The target was a barstar (barnase inhibitor) domain-containing protein from Gandjariella thermophila.

Target sequence: MPSPPLLHARSVPYLVDEVNLAELRRYLDEARANVVEVDMAGATSVSDVIGAVRQALPFPEWCGLSWDSVEDAFEEIREAWRFPLVLILRGLPDLLRDRTHLGLETVIRFNSLEESFSLAGDQFVVVYAGTAWS

Starting nanobody, numbered sequentially along the chain: EVQLQASGGGFVQPGGSLRLSCAASGSTFSLGDVGWFRQAPGKEREFVSAILEMLGNQSYYADSVKGRFTISRDNSKNTVYLQMNSLRAEDTATYYCAPPDYLFNLHDDDYWGQGTQVTVSS

The predicted pose of the binder on its target:
Amino acid sequence: MPSPPLLHARSVPYLVDEVNLAELRRYLDEARANVVEVDMAGATSVSDVIGAVRQALPFPEWCGLSWDSVEDAFEEIREAWRFPLVLILRGLPDLLRDRTHLGLETVIRFNSLEESFSLAGDQFVVVYAGTAWS
Amino acid sequence: EVQLQASGGGFVQPGGSLRLSCAASGSTFSLGDVGWFRQAPGKEREFVSAILEMLGNQSYYADSVKGRFTISRDNSKNTVYLQMNSLRAEDTATYYCAPPDYLFNLHDDDYWGQGTQVTVSS
């Protein structure tokens, strides 16, 4: 049974095969984590990726659909989101395969955001669900 | 934080092969995630390939090199390689290895260090 980041520091993303998502959801529910799922399938731009997250989590209205704007909005985002928070992202393997630049930017930027929350003392974890991990 | 150094460039005829190496400064540092980038004369820097330790050492390629280039990691030598086969004149460029987040700074000349020159010519 894997220990979520609540017990261990991790510098690498959590990767989950989609066949195991139901078990993960049950585990997170038992841990009382706030869980948000976002499907990035069909995203063609950074705006699409950030827009998909904004449909599930609150952002300040002034926050644009760019990573720079998300970084600028970080403190307001921290105050609006509820922790511990687990963000389950689906579709990254397809992005990396089909739109490699976007896929690389996406995983790098979420990893950086996750570290920013960790440094601020918030328990925020990103999990990438997919069918093609390793 | 990490200084990565590309080496192994040279002159090669079209259709030839060349292997580039990427190594870290310092004796004990592990490479982690590595990207390859290139800049042809008069052109913008572009992404070539990446190997992401954070994604289980999965490899990714720009469309222009897919099927001809192979990125790999040798942990015993703490080195990442770019094997370039079926080289074409348009592969002529200065090649750089860097952490993949350098993708965000393709246009900032001060951000990039020295690379290794690959020249494909008859």

Every structure and binding outcome here came from computational prediction, and nothing was measured.

The first variant, Met54Arg + Phe104Tyr, was predicted to hurt binding. In CDR2, Met54 had rested against the target's Pro13 and Val107, whereas arginine reached Asn111 and formed a salt bridge with Glu115. In CDR3, tyrosine kept phenylalanine's contacts with the target's Glu105 and Arg109 but lost Ile108. The new salt bridge may not have repaid the lost hydrophobic contact, though either replacement could have been responsible.

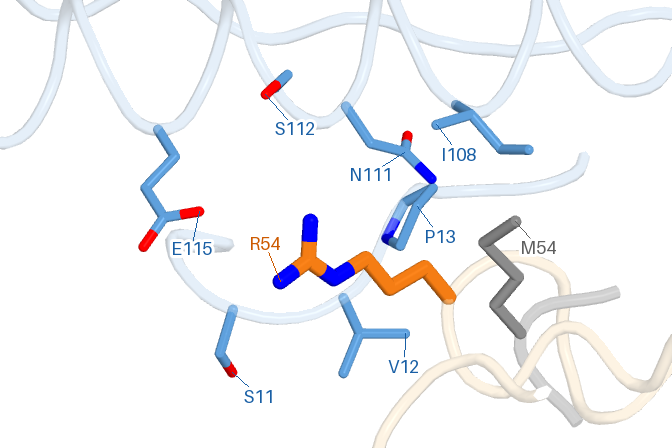
Met54Arg near the target's Pro13, Asn111 and Glu115, with the old side chain in gray, the new one in orange and target residues in blue. Throughout, dashed lines are the polar contacts of just the one model drawn; the text goes by what most predictions agree on, which may be fewer bonds.

For binding to the target, Asp101Glu + Phe104Leu was predicted to be highly beneficial. The binder's Asp101 had only grazed the target's Ile108, and the longer glutamate settled against it. Leucine at 104 met the same helical residues as phenylalanine (Glu105, Ile108 and Arg109), while its neighbor Leu103 gained contact with Glu105 and Ile108. A smaller side chain may have let CDR3 sit closer to the helix, but the credit could not be divided. The pair became part of the parent sequence.

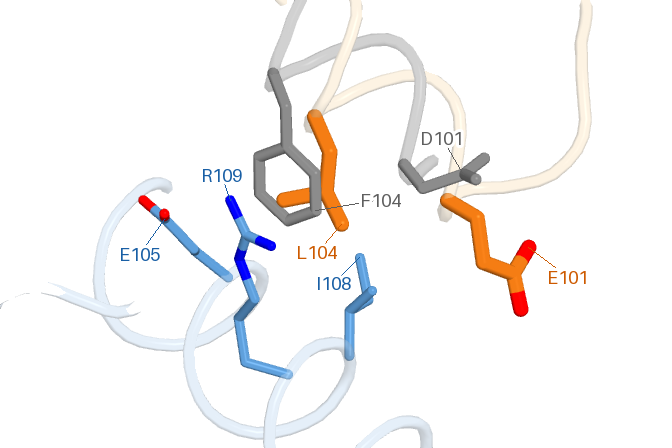
Phe104Leu and Asp101Glu beside the target's Glu105, Ile108 and Arg109.

Leu52Thr + Leu103Trp pushed predicted binding downward. Position 52 in CDR2 only brushed the target's Leu104 with either side chain. The binder's Leu103 had nestled among the target's His101, Leu104, Glu105 and Ile108. Tryptophan kept Leu104 and Ile108 and made a backbone hydrogen bond to His101, but lost Glu105, suggesting a poorer fit for its broad ring.

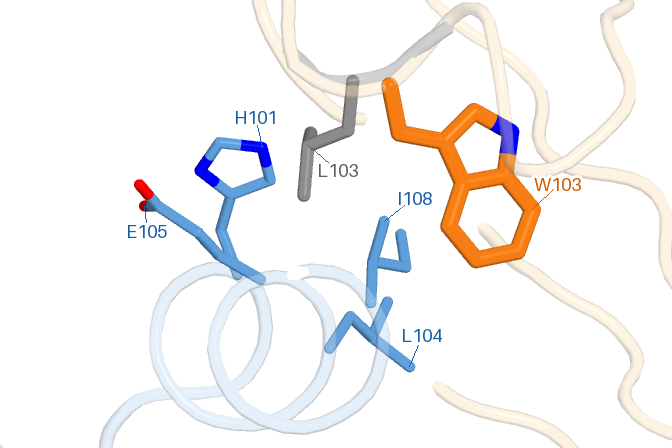
Leu103Trp among the target's His101, Leu104, Glu105 and Ile108.

Bearing Leu104Tyr, the binder was predicted to hold the target much less strongly. Tyrosine again touched the target's Glu105 and Arg109 without Ile108, and the binder's Leu103 lost Ile108 too. A long, rigid ring with a polar tip probably kept the loop from closing over that hydrophobic residue.

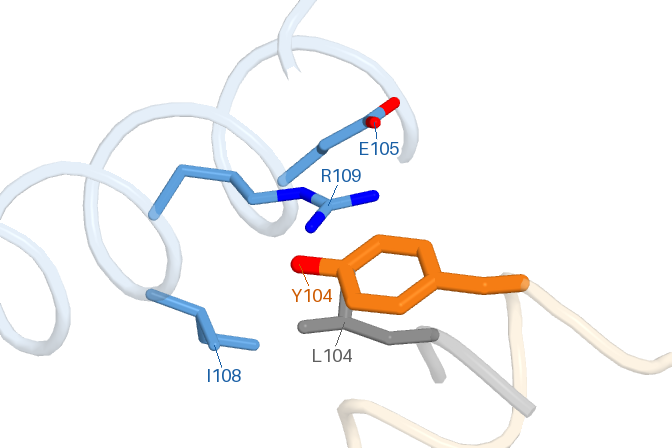
Leu104Tyr beside the target's Glu105, Ile108 and Arg109.

Leu103Thr in the binder was expected to lower affinity sharply. Threonine hydrogen-bonded to the target's His101, but gave up leucine's packing against Leu104, Glu105 and Ile108. A short polar side chain apparently could not replace that buried nonpolar surface, even with added hydrogen bonding.

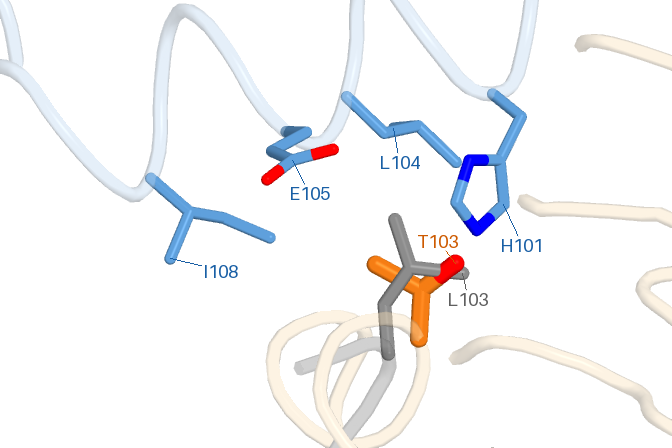
Leu103Thr with the target's His101, Leu104, Glu105 and Ile108.

With Asn57Gly + Leu104Tyr, modelled binding was greatly diminished. Position 57 in CDR2 had no lasting contact with the target as either residue. The binder's positions 103 and 104 both lost the target's Ile108, just as with tyrosine alone, so that replacement was probably enough to explain the result.

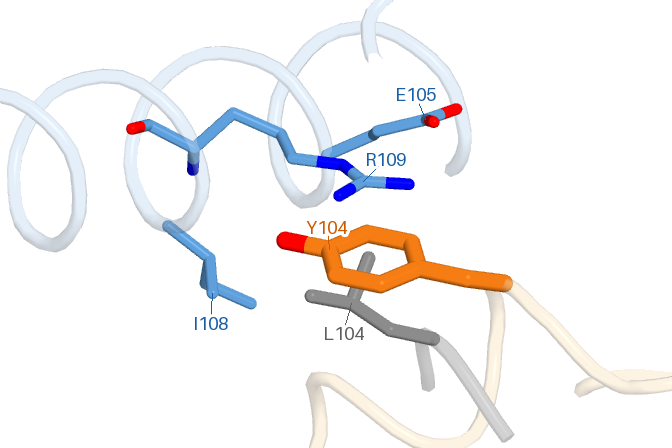
Leu104Tyr next to the target's Glu105, Ile108 and Arg109.

The next variant, Glu101Ala + Leu103Ser + Leu104Trp, hurt predicted binding badly. No reliable pose emerged, so new contacts could not be read. All three original residues had leaned on the target's Ile108, and shrinking two while enlarging the third plausibly disrupted the fit of CDR3.

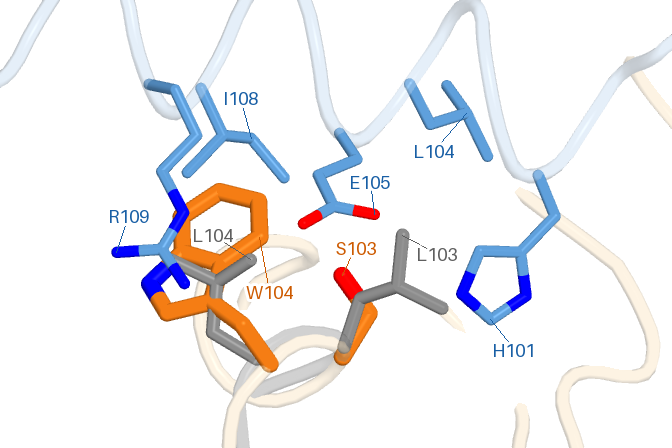
Leu104Trp and Leu103Ser, laid onto the parent's pose, with the target's His101, Leu104, Glu105, Ile108 and Arg109.

On its own, Leu103Trp was computed to be very harmful to binding. Tryptophan again made a backbone hydrogen bond to the target's His101 and lost Glu105. Over in CDR2, the binder's Leu55 let go of the target's Leu96 and Val107, as though the bulky ring had shifted the whole nanobody. The contacts did not clearly explain why the loss had been milder alongside Leu52Thr.

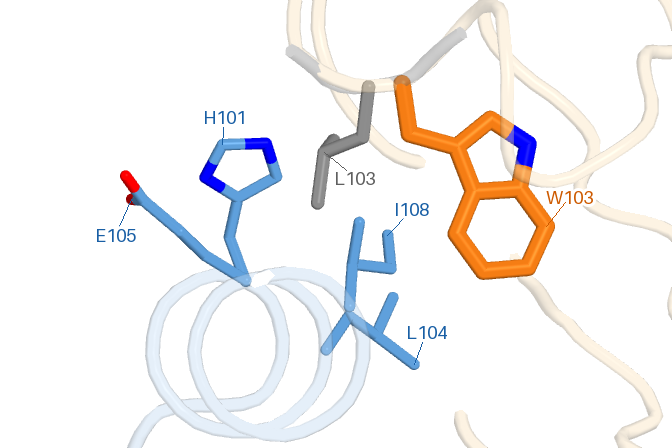
Leu103Trp against the target's His101, Leu104, Glu105 and Ile108.

Gln58Trp drove predicted binding steeply downward. This CDR2 glutamine had hydrogen-bonded to the backbone of Ala132, in a loop at the end of the target chain. With tryptophan, the binder could not be placed with confidence. Replacing a slim amide with a large ring may have both broken the bond and crowded the loop.

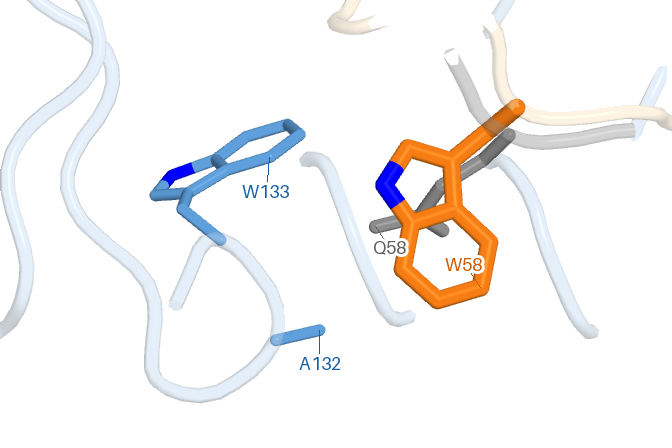
Gln58Trp near the target's Ala132 and Trp133.

Carrying Leu103Gly + Leu104Ala, the binder was expected to bind far more weakly. The two leucines had covered the target's helix from His101 to Arg109, and no dependable pose was found without them. Glycine and alanine offer almost no surface to bury, so the likely cause was the loss of the interface's hydrophobic center.

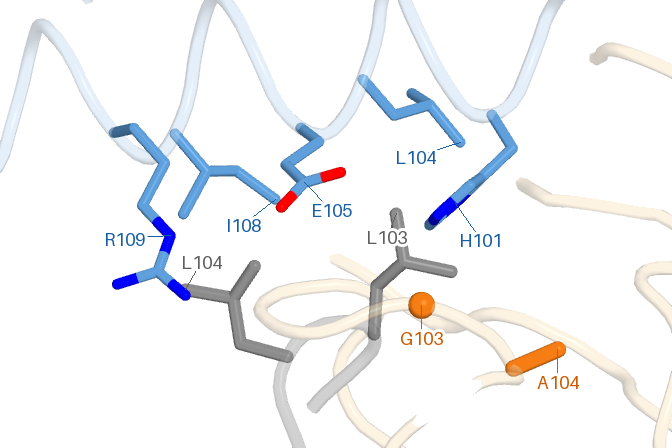
Leu103Gly and Leu104Ala facing the target's His101, Leu104, Glu105, Ile108 and Arg109.

Glu101Asp + Leu103Phe was expected to reduce affinity severely. Here too the pose was uncertain. Aspartate had scarcely reached the target's Ile108 in the starting design, and phenylalanine put a rigid ring where leucine had fitted against the helix. Either could have contributed.

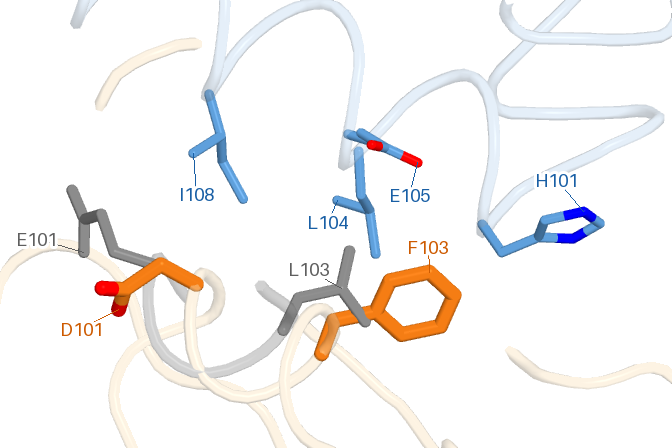
Leu103Phe and Glu101Asp with the target's His101, Leu104, Glu105 and Ile108.

For Leu55Ala + Gly56Glu, predicted binding fell a long way. The binder's Leu55 had bridged the target's Leu96, Val107 and Trp133, and alanine reached only Trp133. Glutamate at 56 merely skimmed Trp133 and Ser134. Although the binder's Leu52 and Met54 picked up Leu96 and Val107, they seemingly could not stand in for one leucine filling this hydrophobic patch.

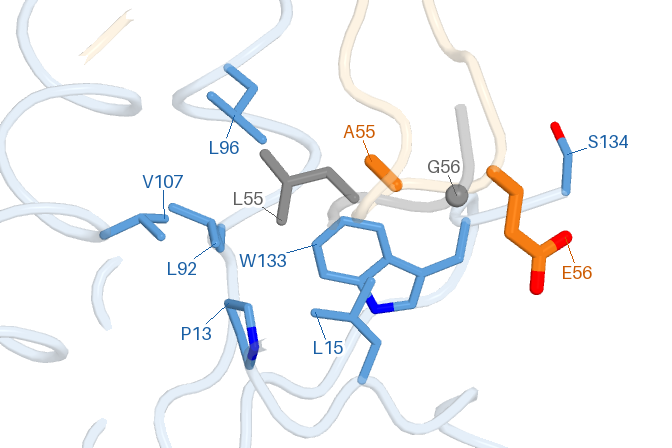
Leu55Ala and Gly56Glu near the target's Leu96, Val107, Trp133 and Ser134.

When Gln58Asn was evaluated, it helped predicted binding. The shorter amide hydrogen-bonded to the backbone of the target's Trp133 instead of Ala132, and the binder's Lys66 gained a hydrogen bond to the backbone of the target's Arg97. Keeping the polar group on a shorter arm may have let this edge sit more comfortably. Asn58 joined the parent sequence.

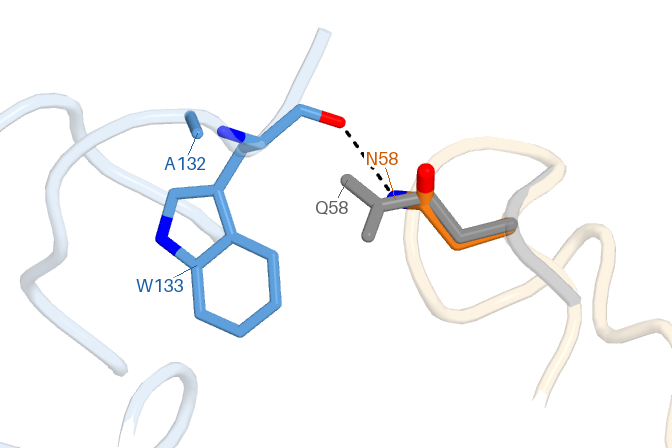
Gln58Asn beside the target's Ala132 and Trp133.

Ser30Arg + Pro100Ile + Asn105His was predicted to be beneficial for binding. The binder's positions 30 (CDR1) and 105 (CDR3) had no persistent contact with the target before or after. Its Pro100 had barely reached the target's Ile108, while isoleucine lay firmly against it. That extra hydrophobic contact was the most visible explanation, though it was never tested alone. All three were carried into the parent sequence.

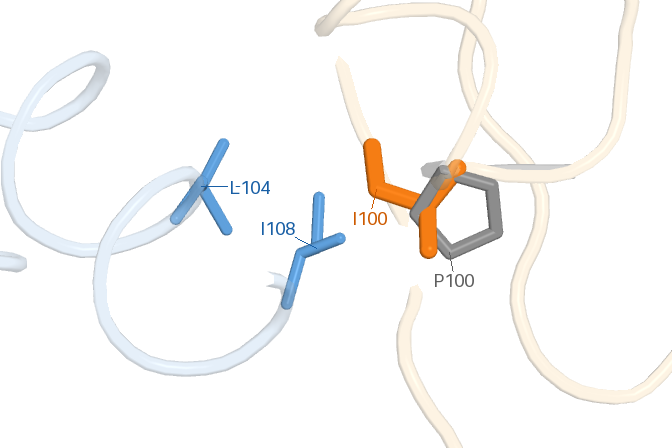
Pro100Ile with the target's Leu104 and Ile108.

Leu55Ala + Leu106Gly sent modelled binding sharply downward. Alanine once more kept the target's Trp133 but lost Leu96 and Val107. In CDR3, glycine gave up only a faint touch on the target's His101. The repeated loss pointed toward position 55, although glycine might also have loosened its loop.

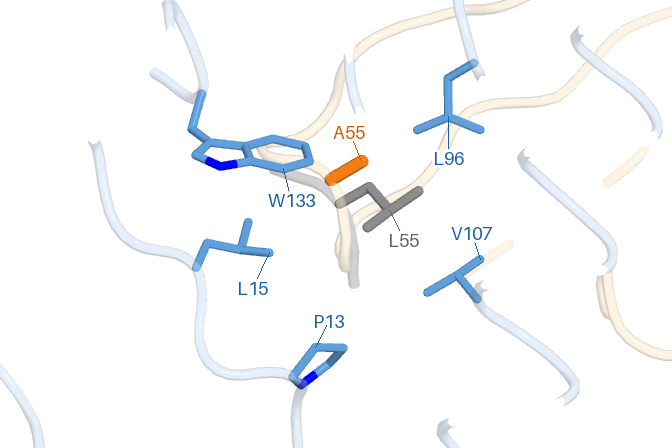
Leu55Ala facing the target's Leu15, Leu96, Val107 and Trp133.

With Met54Ile + Leu104Ile, the binder was predicted to bind less strongly. Isoleucine at 54 kept the target's Pro13 and added Val12, and isoleucine at 104 met the same helical residues as leucine. However, the binder's Ile100 lost the target's Ile108. Branching close to the backbone may have altered how the loops sat, but the contacts explained the decline only in part.

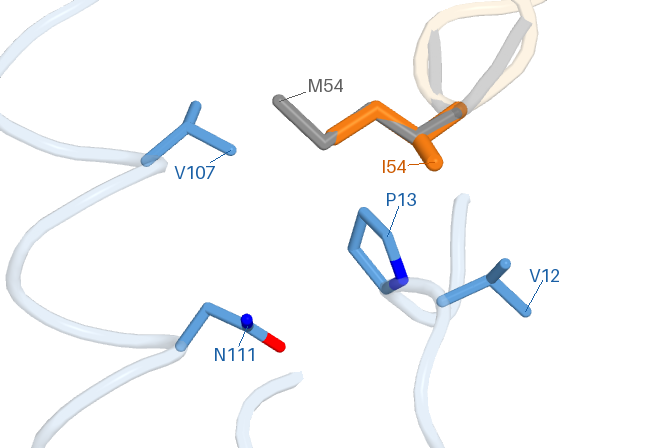
Met54Ile near the target's Val12, Pro13, Val107 and Asn111.

Leu55Gln + Leu104Ile + Leu106Arg was expected to lower affinity greatly. Like alanine, glutamine at 55 held only the target's Trp133, and its polar amide was probably a poor match for Leu96 and Val107. Isoleucine at 104 lost the target's Glu105 this time. Arginine at 106 lay against the target's His101 and hydrogen-bonded to it, which did not offset the other changes.

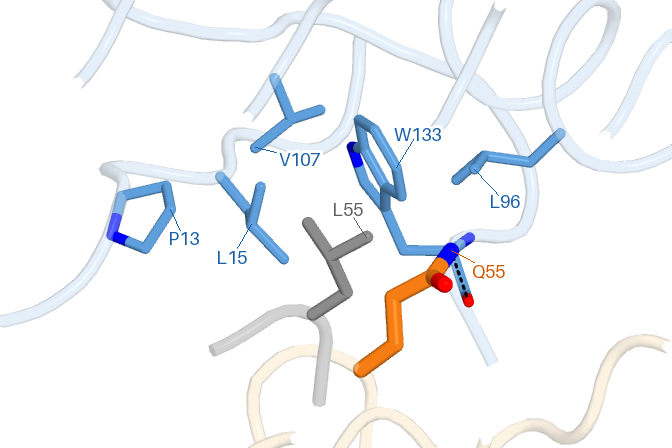
Leu55Gln with the target's Leu15, Leu96, Val107 and Trp133.

The best design overall carried Ser30Arg + Gln58Asn + Pro100Ile + Asp101Glu + Phe104Leu + Asn105His. It was predicted to bind far better than the starting nanobody, with a confidently modelled interface.

Final sequence: EVQLQASGGGFVQPGGSLRLSCAASGSTFRLGDVGWFRQAPGKEREFVSAILEMLGNNSYYADSVKGRFTISRDNSKNTVYLQMNSLRAEDTATYYCAPIEYLLHLHDDDYWGQGTQVTVSS

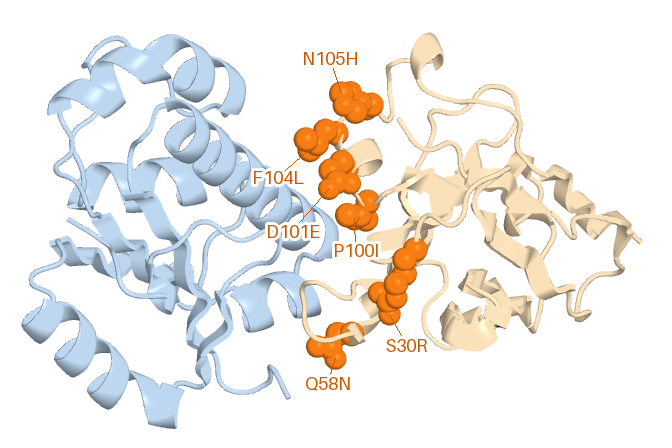
The final complex, with the target in pale blue, the binder in pale orange and the side chains that differ from the start as orange spheres.

The predictions favored a binder that covered the target's helical face, especially Leu104 and Ile108, with medium-sized aliphatic side chains. The binder's Leu103 and Leu104 carried the center, and Ile100 added contact with the target's Ile108. Leu55 in CDR2 tied together the target's Leu96, Val107 and Trp133, while Met54 met Pro13. From the framework, Phe47 lay against the target's Thr100 and Leu104, and Tyr60 against Leu96. At the edge, the small amide of asparagine was preferred at binder position 58, and glutamate at 101 was favored as part of a pair with Leu104.

The predictions disfavored aromatic rings at binder positions 103 and 104, tryptophan at 58, and variants with small or polar residues at 55 or 103. Even isoleucine at 104 appeared only in variants predicted to be weaker. New hydrogen bonds or a salt bridge did not rescue any variant that gave up hydrophobic contact at these central positions.